Shaping a minibinder for cytochrome c

This helical site on cytochrome c from Pseudomonadota scatters a few greasy side chains among charged and polar ones. How does a 63-residue minibinder cover such a surface without stranding polar groups away from water? Every structure and effect here comes from a computer model's assessment of the interface, not from measurement.

Target: MDMSMPMPMRTDPAGPMKDSRQLVRYPEPMRIHTLANMRDHLATLAQIQEALAHGAFDQASSLAEERLGMSSLQMHGAHELAMYMPKGMQEAGTAMHHTASQFAIVAKDASVTGDLKPVLASLAKLNQTCVACHATYRLH

Starting binder: SAYEEAFERVAREFPEISEGDLEILKWEFRAEYEDKGLSLEELVEVFRAELRFFLEIIRRKRQ

Predicted complex (target, then binder):
Amino acid sequence: MDMSMPMPMRTDPAGPMKDSRQLVRYPEPMRIHTLANMRDHLATLAQIQEALAHGAFDQASSLAEERLGMSSLQMHGAHELAMYMPKGMQEAGTAMHHTASQFAIVAKDASVTGDLKPVLASLAKLNQTCVACHATYRLH
Amino acid sequence: SAYEEAFERVAREFPEISEGDLEILKWEFRAEYEDKGLSLEELVEVFRAELRFFLEIIRRKRQ
Repeated sequence: MDMSMPMPMRTDPAGPMKDSRQLVRYPEPMRIHTLANMRDHLATLAQIQEALAHGAFDQASSLAEERLGMSSLQMHGAHELAMYMPKGMQEAGTAMHHTASQFAIVAKDASVTGDLKPVLASLAKLNQTCVACHATYRLH
Repeated sequence: SAYEEAFERVAREFPEISEGDLEILKWEFRAEYEDKGLSLEELVEVFRAELRFFLEIIRRKRQ
């Protein structure tokens, strides 16, 4: 029989899928620096959540803005990295920084209202920007 | 280019934003807006929104 039917999917869980993310190559010093920045971002997200748990909305706002937000652009040589970054990766980076600044505003407003729900909604959007980039790109 | 012209025109509307920050922002937005077929007027509107947002950020930091 040569019916054009799709083959059944394998049920065997043992074979890992190929990594479909786009490989990005940086000079080694830039790669090391970027990986350190990614660890700092994760630590910052943890510190933000700890601050929210204590009702320290101003602290959460400051952490987000200074370490992740548009204010953090001055501390990073984004121009030098841009020549090694795919255009879509650059767009994802800008989206992350912009979203972090939006979160910082939402968190600052919560210091007045006490309402955690909009803060958590905004934090979820911020985390999704990290997920979107990391689902698409990988460093060598 | 239309990108450079639009950005420089809008930047003059925001004297509170430092020259250093303006240069960084001009570089930061290229991937998103340059070569996307936006007219000069569309780029001006986009940059006004982006720089107004950045101005809000720096004003909040002063408080």

Each candidate modifies the best design so far. Swapped residues belong to the binder, and the residues they touch belong to the target.

Problem. Glu34, in a loop, has no steady target contact, while Glu50 in helix 3 hydrogen-bonds to His98. What follows from swapping glutamate 34 to tyrosine and glutamate 50 to arginine?

Solution. Computed binding drops sharply, and no reliable pose emerges. Arginine may be a poor partner for His98, but either swap could be responsible.

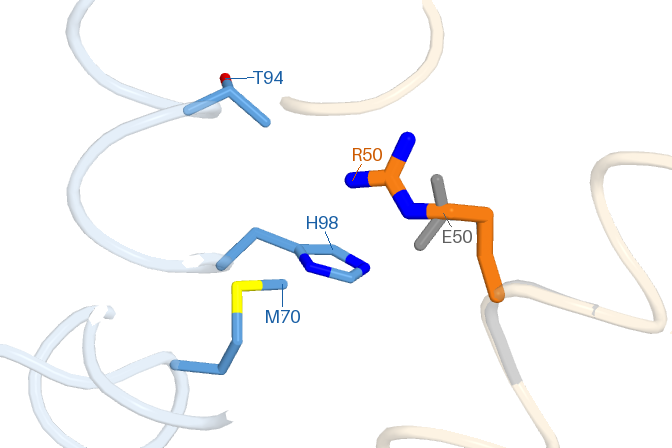
Glutamate 50 to arginine on the earlier pose, with the old side chain gray, the new orange, and target Met70, Thr94 and His98 blue. These views use one predicted model apiece and draw its polar contacts as dashes; the discussion ignores those that don't recur across predictions.

Problem. In helix 3, Ile57 rests against Glu65, Met70 and Ser101, while Arg60 touches Ile105 and salt-bridges Asp109. How do isoleucine 57 to asparagine and arginine 60 to asparagine fare?

Solution. The calculation strongly disfavors them and cannot place the binder confidently. Lost nonpolar packing or lost charge pairing could explain this.

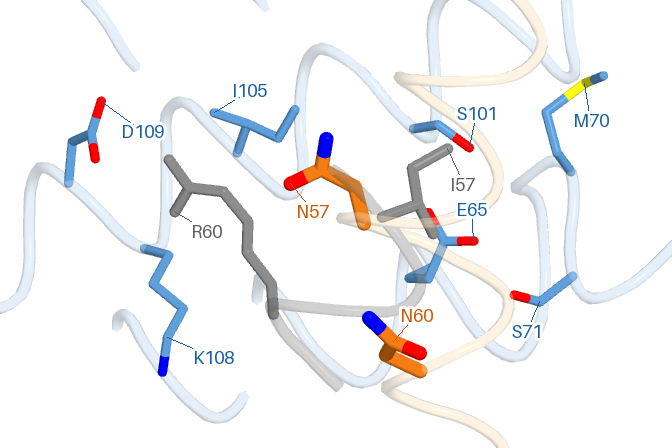
Isoleucine 57 and arginine 60 to asparagine, near target Met70, Ile105 and Asp109.

Problem. In helix 2, Trp27 lies against His79, and Phe29 against Met70 and Thr94. What about tryptophan 27 to glutamine with phenylalanine 29 to tyrosine?

Solution. The modelled interface improves greatly, and both swaps carry forward. Gln27 still meets His79, and Tyr29 meets Thr94. More polar side chains may suit these polar partners, though the contacts hardly explain so large a gain.

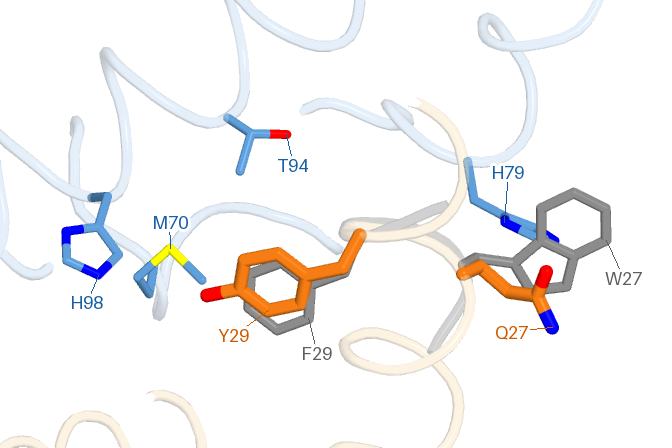
Tryptophan 27 to glutamine and phenylalanine 29 to tyrosine, near target His79 and Thr94.

Problem. Tyr29 now touches Thr94, and Phe54 in helix 3 covers Met70. What comes of tyrosine 29 to asparagine and phenylalanine 54 to tryptophan?

Solution. The predicted effect is strongly negative, with the binder's placement uncertain. Asparagine may leave a gap, or tryptophan may crowd Met70.

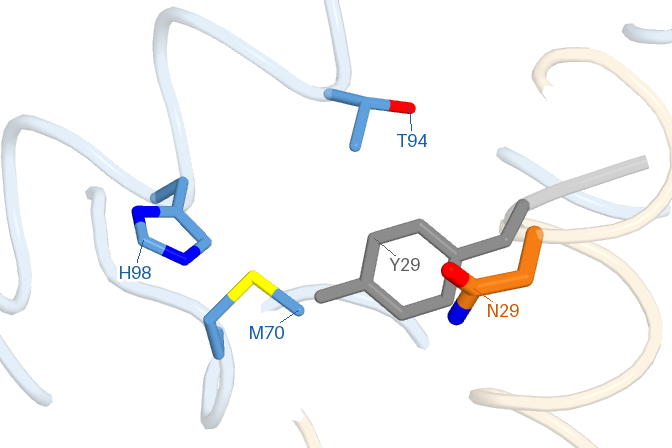
Tyrosine 29 to asparagine on the earlier pose, near target Thr94 and His98.

Problem. Glu28 in helix 2 nestles against Leu73 and Thr94, hydrogen-bonding to the latter through both backbone and side chain. What does glutamate 28 to glycine do?

Solution. Predicted binding falls steeply, leaving no dependable pose. Glycine removes the side chain's contacts and probably loosens the helix too.

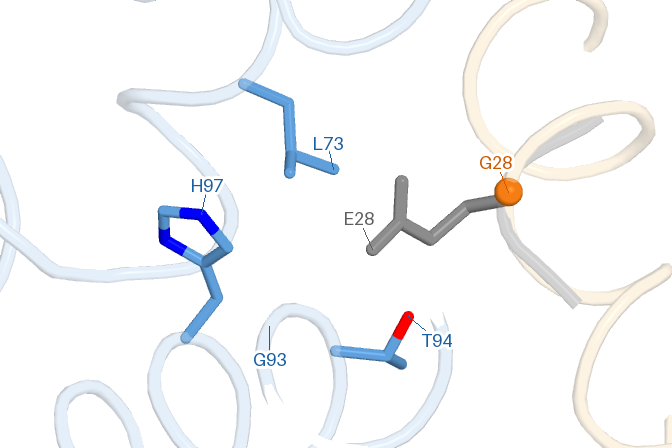
Glutamate 28 to glycine on the earlier pose, near target Leu73 and Thr94.

Problem. Glu28 hydrogen-bonds to Thr94, and Glu50 to His98. What happens with two neutral amides, glutamate 28 to asparagine and glutamate 50 to glutamine?

Solution. The modelled interface deteriorates, and the binder sits differently. Asn28 now meets Gln22, Val24, Arg25 and Tyr84, while Gln50 grazes Lys87 and Gln90. One or both glutamates likely help set the original orientation.

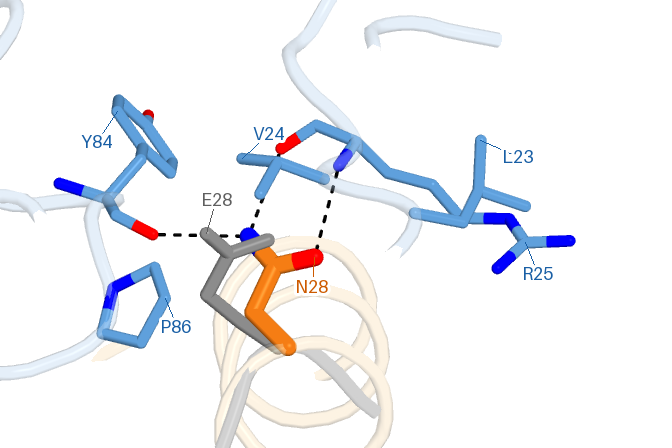
Glutamate 28 to asparagine, with the old binder laid onto the new pose, near target Val24, Arg25 and Tyr84.

Problem. With Glu28 still against Leu73 and Thr94, how does glutamate 28 to tryptophan fare?

Solution. Computed binding goes down. Trp28 keeps Leu73 and a hydrogen bond to Thr94, and reaches Ala78, Ala82, Met85, Gln90, Gly93 and His97. However, binder Tyr29 leaves Thr94, and binder Glu32 bonds to it while nearing the like-charged target Glu91. These shifts may outweigh the added packing.

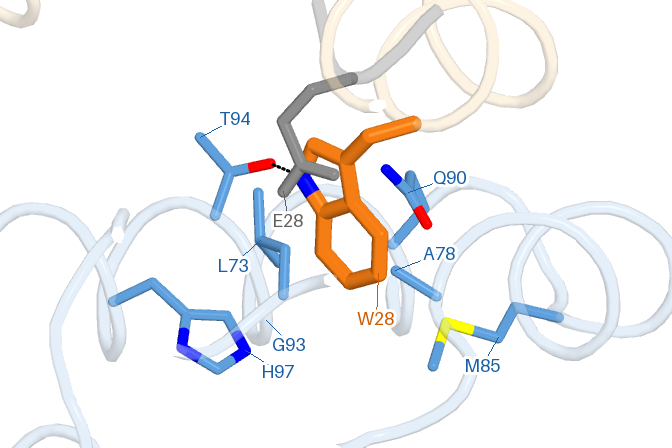
Glutamate 28 to tryptophan, near target Leu73, Met85 and His97.

Problem. Consider again the binder's hydrogen bonds to Thr94 and His98. What follows from glutamate 28 to aspartate and glutamate 50 to methionine?

Solution. This candidate is heavily disfavored by the calculation, which finds no convincing arrangement. Aspartate may be too short, and methionine is unlikely to replace the bond to His98.

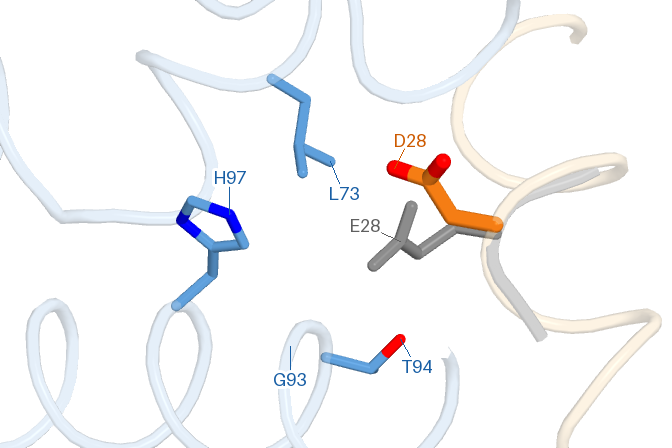
Glutamate 28 to aspartate on the earlier pose, near target Leu73 and Thr94.

Problem. Phe53 in helix 3 lies across His98, Ser101 and Gln102, while Arg60 meets Ile105 and Asp109. What about phenylalanine 53 to glutamate with arginine 60 to tyrosine?

Solution. The pair is predicted to diminish binding greatly, and the pose becomes unreliable. Putting a charge where a ring packed may be costly, as may losing the salt bridge.

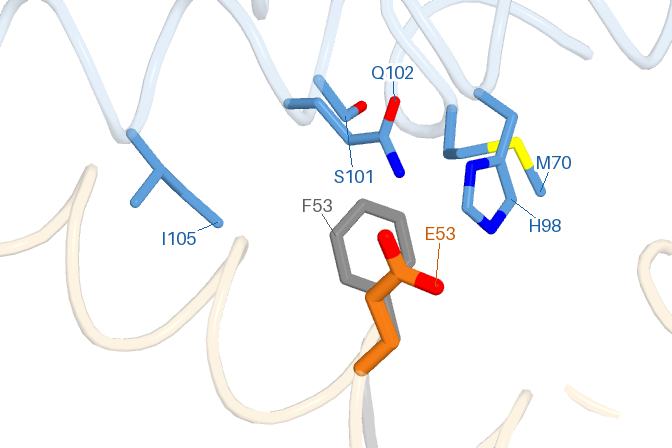
Phenylalanine 53 to glutamate on the earlier pose, near target His98, Ser101 and Gln102.

Problem. Against those same neighbors, what does phenylalanine 53 to tyrosine do alone?

Solution. Computed binding plunges, with no trustworthy pose. Only a hydroxyl is added, which suggests that the ring's tip lacks room or a polar partner.

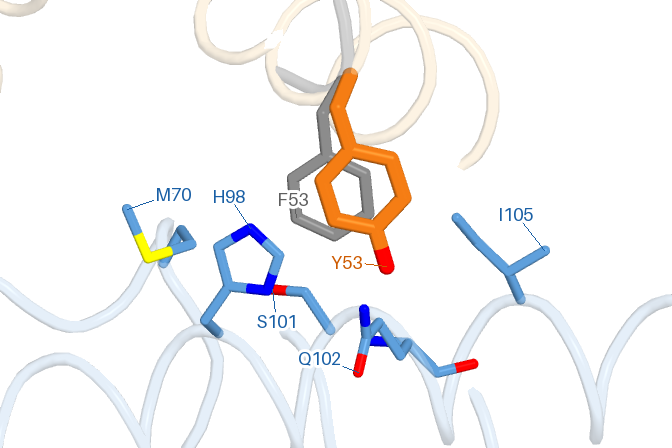
Phenylalanine 53 to tyrosine on the earlier pose, near target His98, Ser101 and Gln102.

Problem. Glu32, in the loop after helix 2, only brushes Glu91. What comes of glutamate 32 to proline?

Solution. The predicted effect is positive, and proline is kept. It settles against Glu91, although binder Asp35 loses its salt bridge to target Lys87. Removing a negative charge beside Glu91 and stiffening the loop may both help.

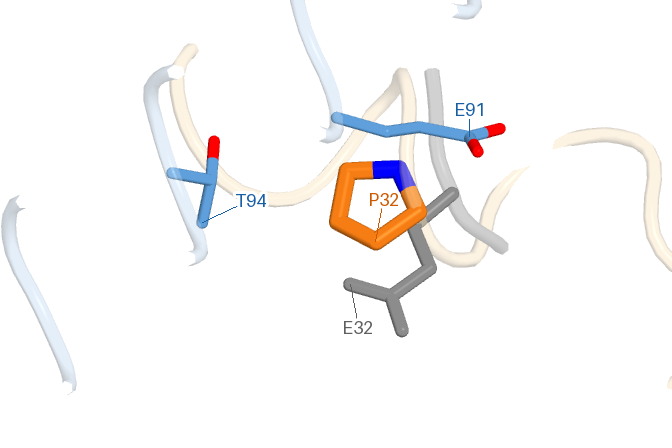
Glutamate 32 to proline, near target Glu91 and Thr94.

Problem. In that loop, Ala31 touches Gln90 and Glu91, and Pro32 touches Glu91. How do alanine 31 to phenylalanine and proline 32 to alanine fare?

Solution. The modelled interface deteriorates badly. Phe31 reaches Ala82 and Gln90, while Ala32 scarcely meets Glu91. Extra bulk or lost rigidity may spoil the loop's fit.

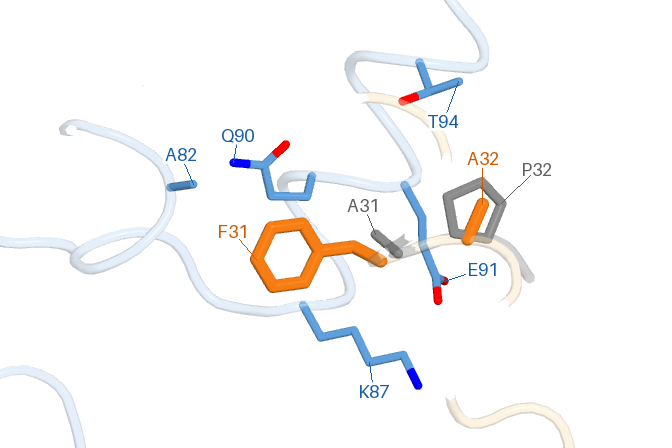
Alanine 31 to phenylalanine and proline 32 to alanine, near target Ala82, Gln90 and Glu91.

Problem. Loop residue Lys36 salt-bridges Glu91, and Ile57 contacts Glu65, Met70 and Ser101. What about lysine 36 to glutamate with isoleucine 57 to methionine?

Solution. Computed binding goes far down. Glu36 pairs with Lys87, which also gains a bond to binder Ala31's backbone, but Glu36 sits near the negative Glu91. Met57 keeps Glu65 and trades Met70 and Ser101 for Ile105. Repulsion and displaced packing are both plausible causes.

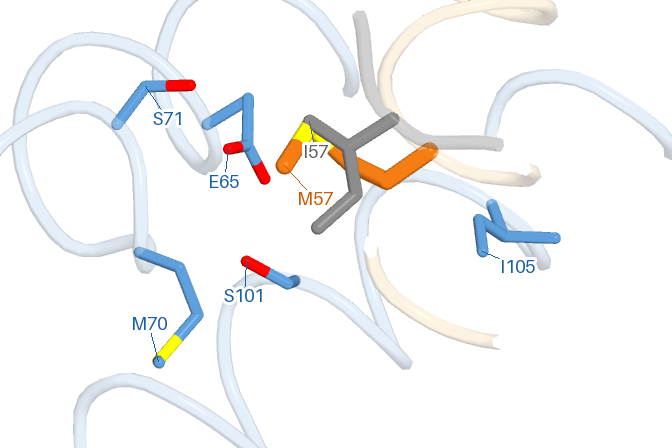
Isoleucine 57 to methionine, near target Glu65, Met70 and Ile105.

Problem. Glu50 bonds to His98, and Phe54 leans on Met70. What follows from glutamate 50 to aspartate and phenylalanine 54 to tyrosine?

Solution. The calculation disfavors this candidate. Tyr54 retains Met70 and binder Pro32 gains target Thr94, but Asp50 hardly reaches His98. The lost hydrogen bond is a likely, though unproven, cause.

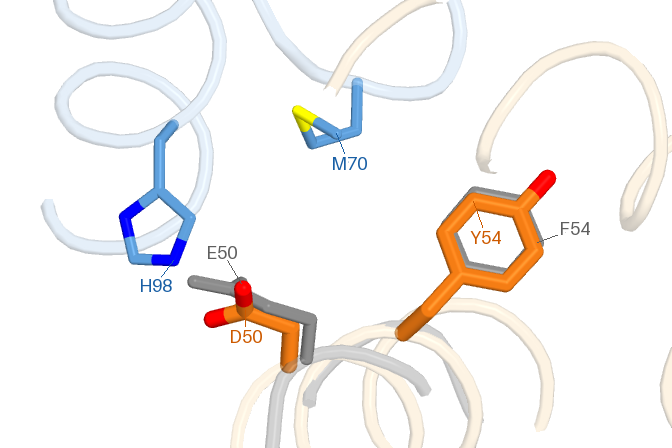
Glutamate 50 to aspartate and phenylalanine 54 to tyrosine, near target Met70 and His98.

Problem. Lys36 pairs with Glu91. What does lysine 36 to arginine do?

Solution. It is predicted to diminish binding. Arg36 keeps the salt bridge but approaches the positive Lys87, which may repel it. Elsewhere, binder Asp21 gains a hydrogen bond to target Gln74, while binder Lys61 loses its bridge to target Glu66.

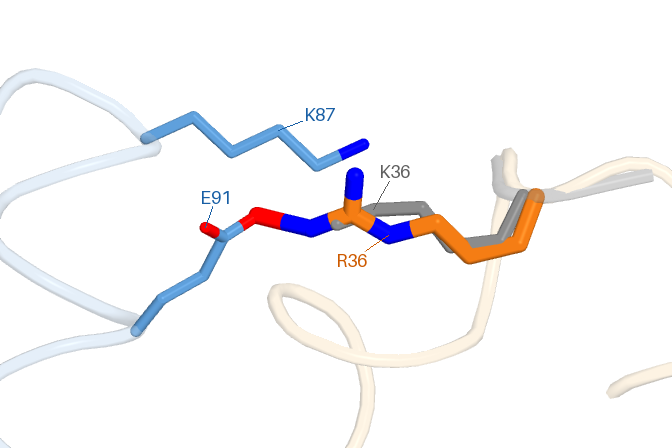
Lysine 36 to arginine, near target Lys87 and Glu91.

Problem. Gln27 now only skims His79, while Glu50 holds His98. How do glutamine 27 to glutamate and glutamate 50 to aspartate fare?

Solution. The predicted effect is severely negative, without a settled pose. Aspartate may again fall short of His98, and the new charge could add to the cost.

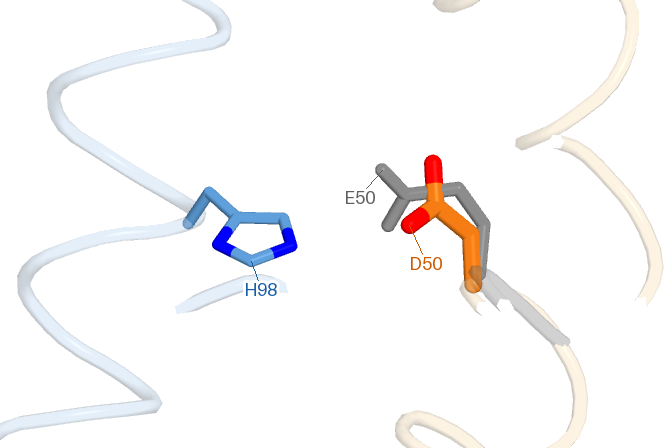
Glutamate 50 to aspartate on the earlier pose, near target His98.

Problem. Glu28 engages Leu73 and Thr94, and Pro32 rests on Glu91. What comes of glutamate 28 to histidine and proline 32 to asparagine?

Solution. Computed binding declines sharply, and placement is doubtful. Histidine may not reproduce glutamate's bonding geometry, and asparagine may slacken the loop.

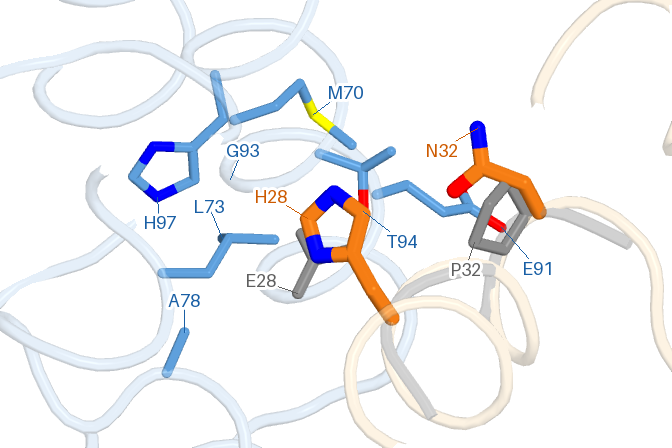
Glutamate 28 to histidine and proline 32 to asparagine, near target Leu73, Glu91 and Thr94.

Problem. Phe47 in helix 3 makes no lasting target contact, while Arg60 touches Ile105 and pairs with Asp109. What about phenylalanine 47 to leucine with arginine 60 to asparagine?

Solution. The modelled interface improves, and both swaps stay. Leu47 remains off the interface, and Asn60 meets Ile105 and Lys108 without the salt bridge. Binder Tyr29, Ala31 and Pro32 gain target His98, Lys87 and Thr94 respectively, while binder Phe53 loses Ile105. A subtle reseating may be responsible, with neither swap separable from the other.

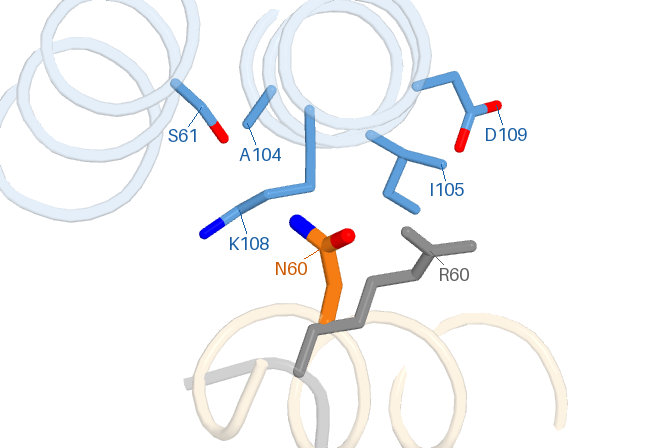
Arginine 60 to asparagine, near target Ile105, Lys108 and Asp109.

This candidate is the best overall, with predicted binding far above the start and a confident pose. It carries Gln27, Tyr29, Pro32, Leu47 and Asn60.

Final binder: SAYEEAFERVAREFPEISEGDLEILKQEYRAPYEDKGLSLEELVEVLRAELRFFLEIIRNKRQ

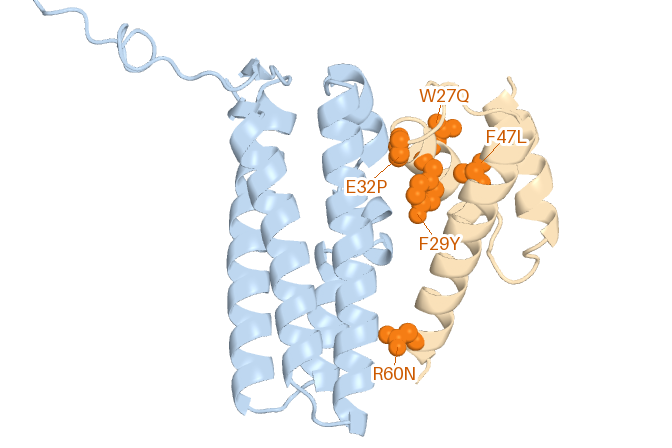
The final complex, with the target pale blue, the binder pale orange and changed side chains as orange spheres.

The predictions favor a binder with Glu28 hydrogen-bonded to target Thr94, and Glu50 to target His98, although position 50 is only ever changed alongside another. They favor nonpolar packing from helix 3: Phe53 against target His98, Ser101 and Gln102, with Phe54 and Ile57 over target Met70. Around this core, they prefer neutral, polar Gln27, Tyr29 and Asn60 (the last together with Leu47), a compact Ala31 and Pro32 loop, and Lys36 facing target Glu91.

On the binder, the calculations argue against glycine or tryptophan at 28, tyrosine at 53 and arginine at 36. Paired swaps also caution against shortening Glu50, replacing Ile57, enlarging Ala31 or placing a negative charge beside target Glu91.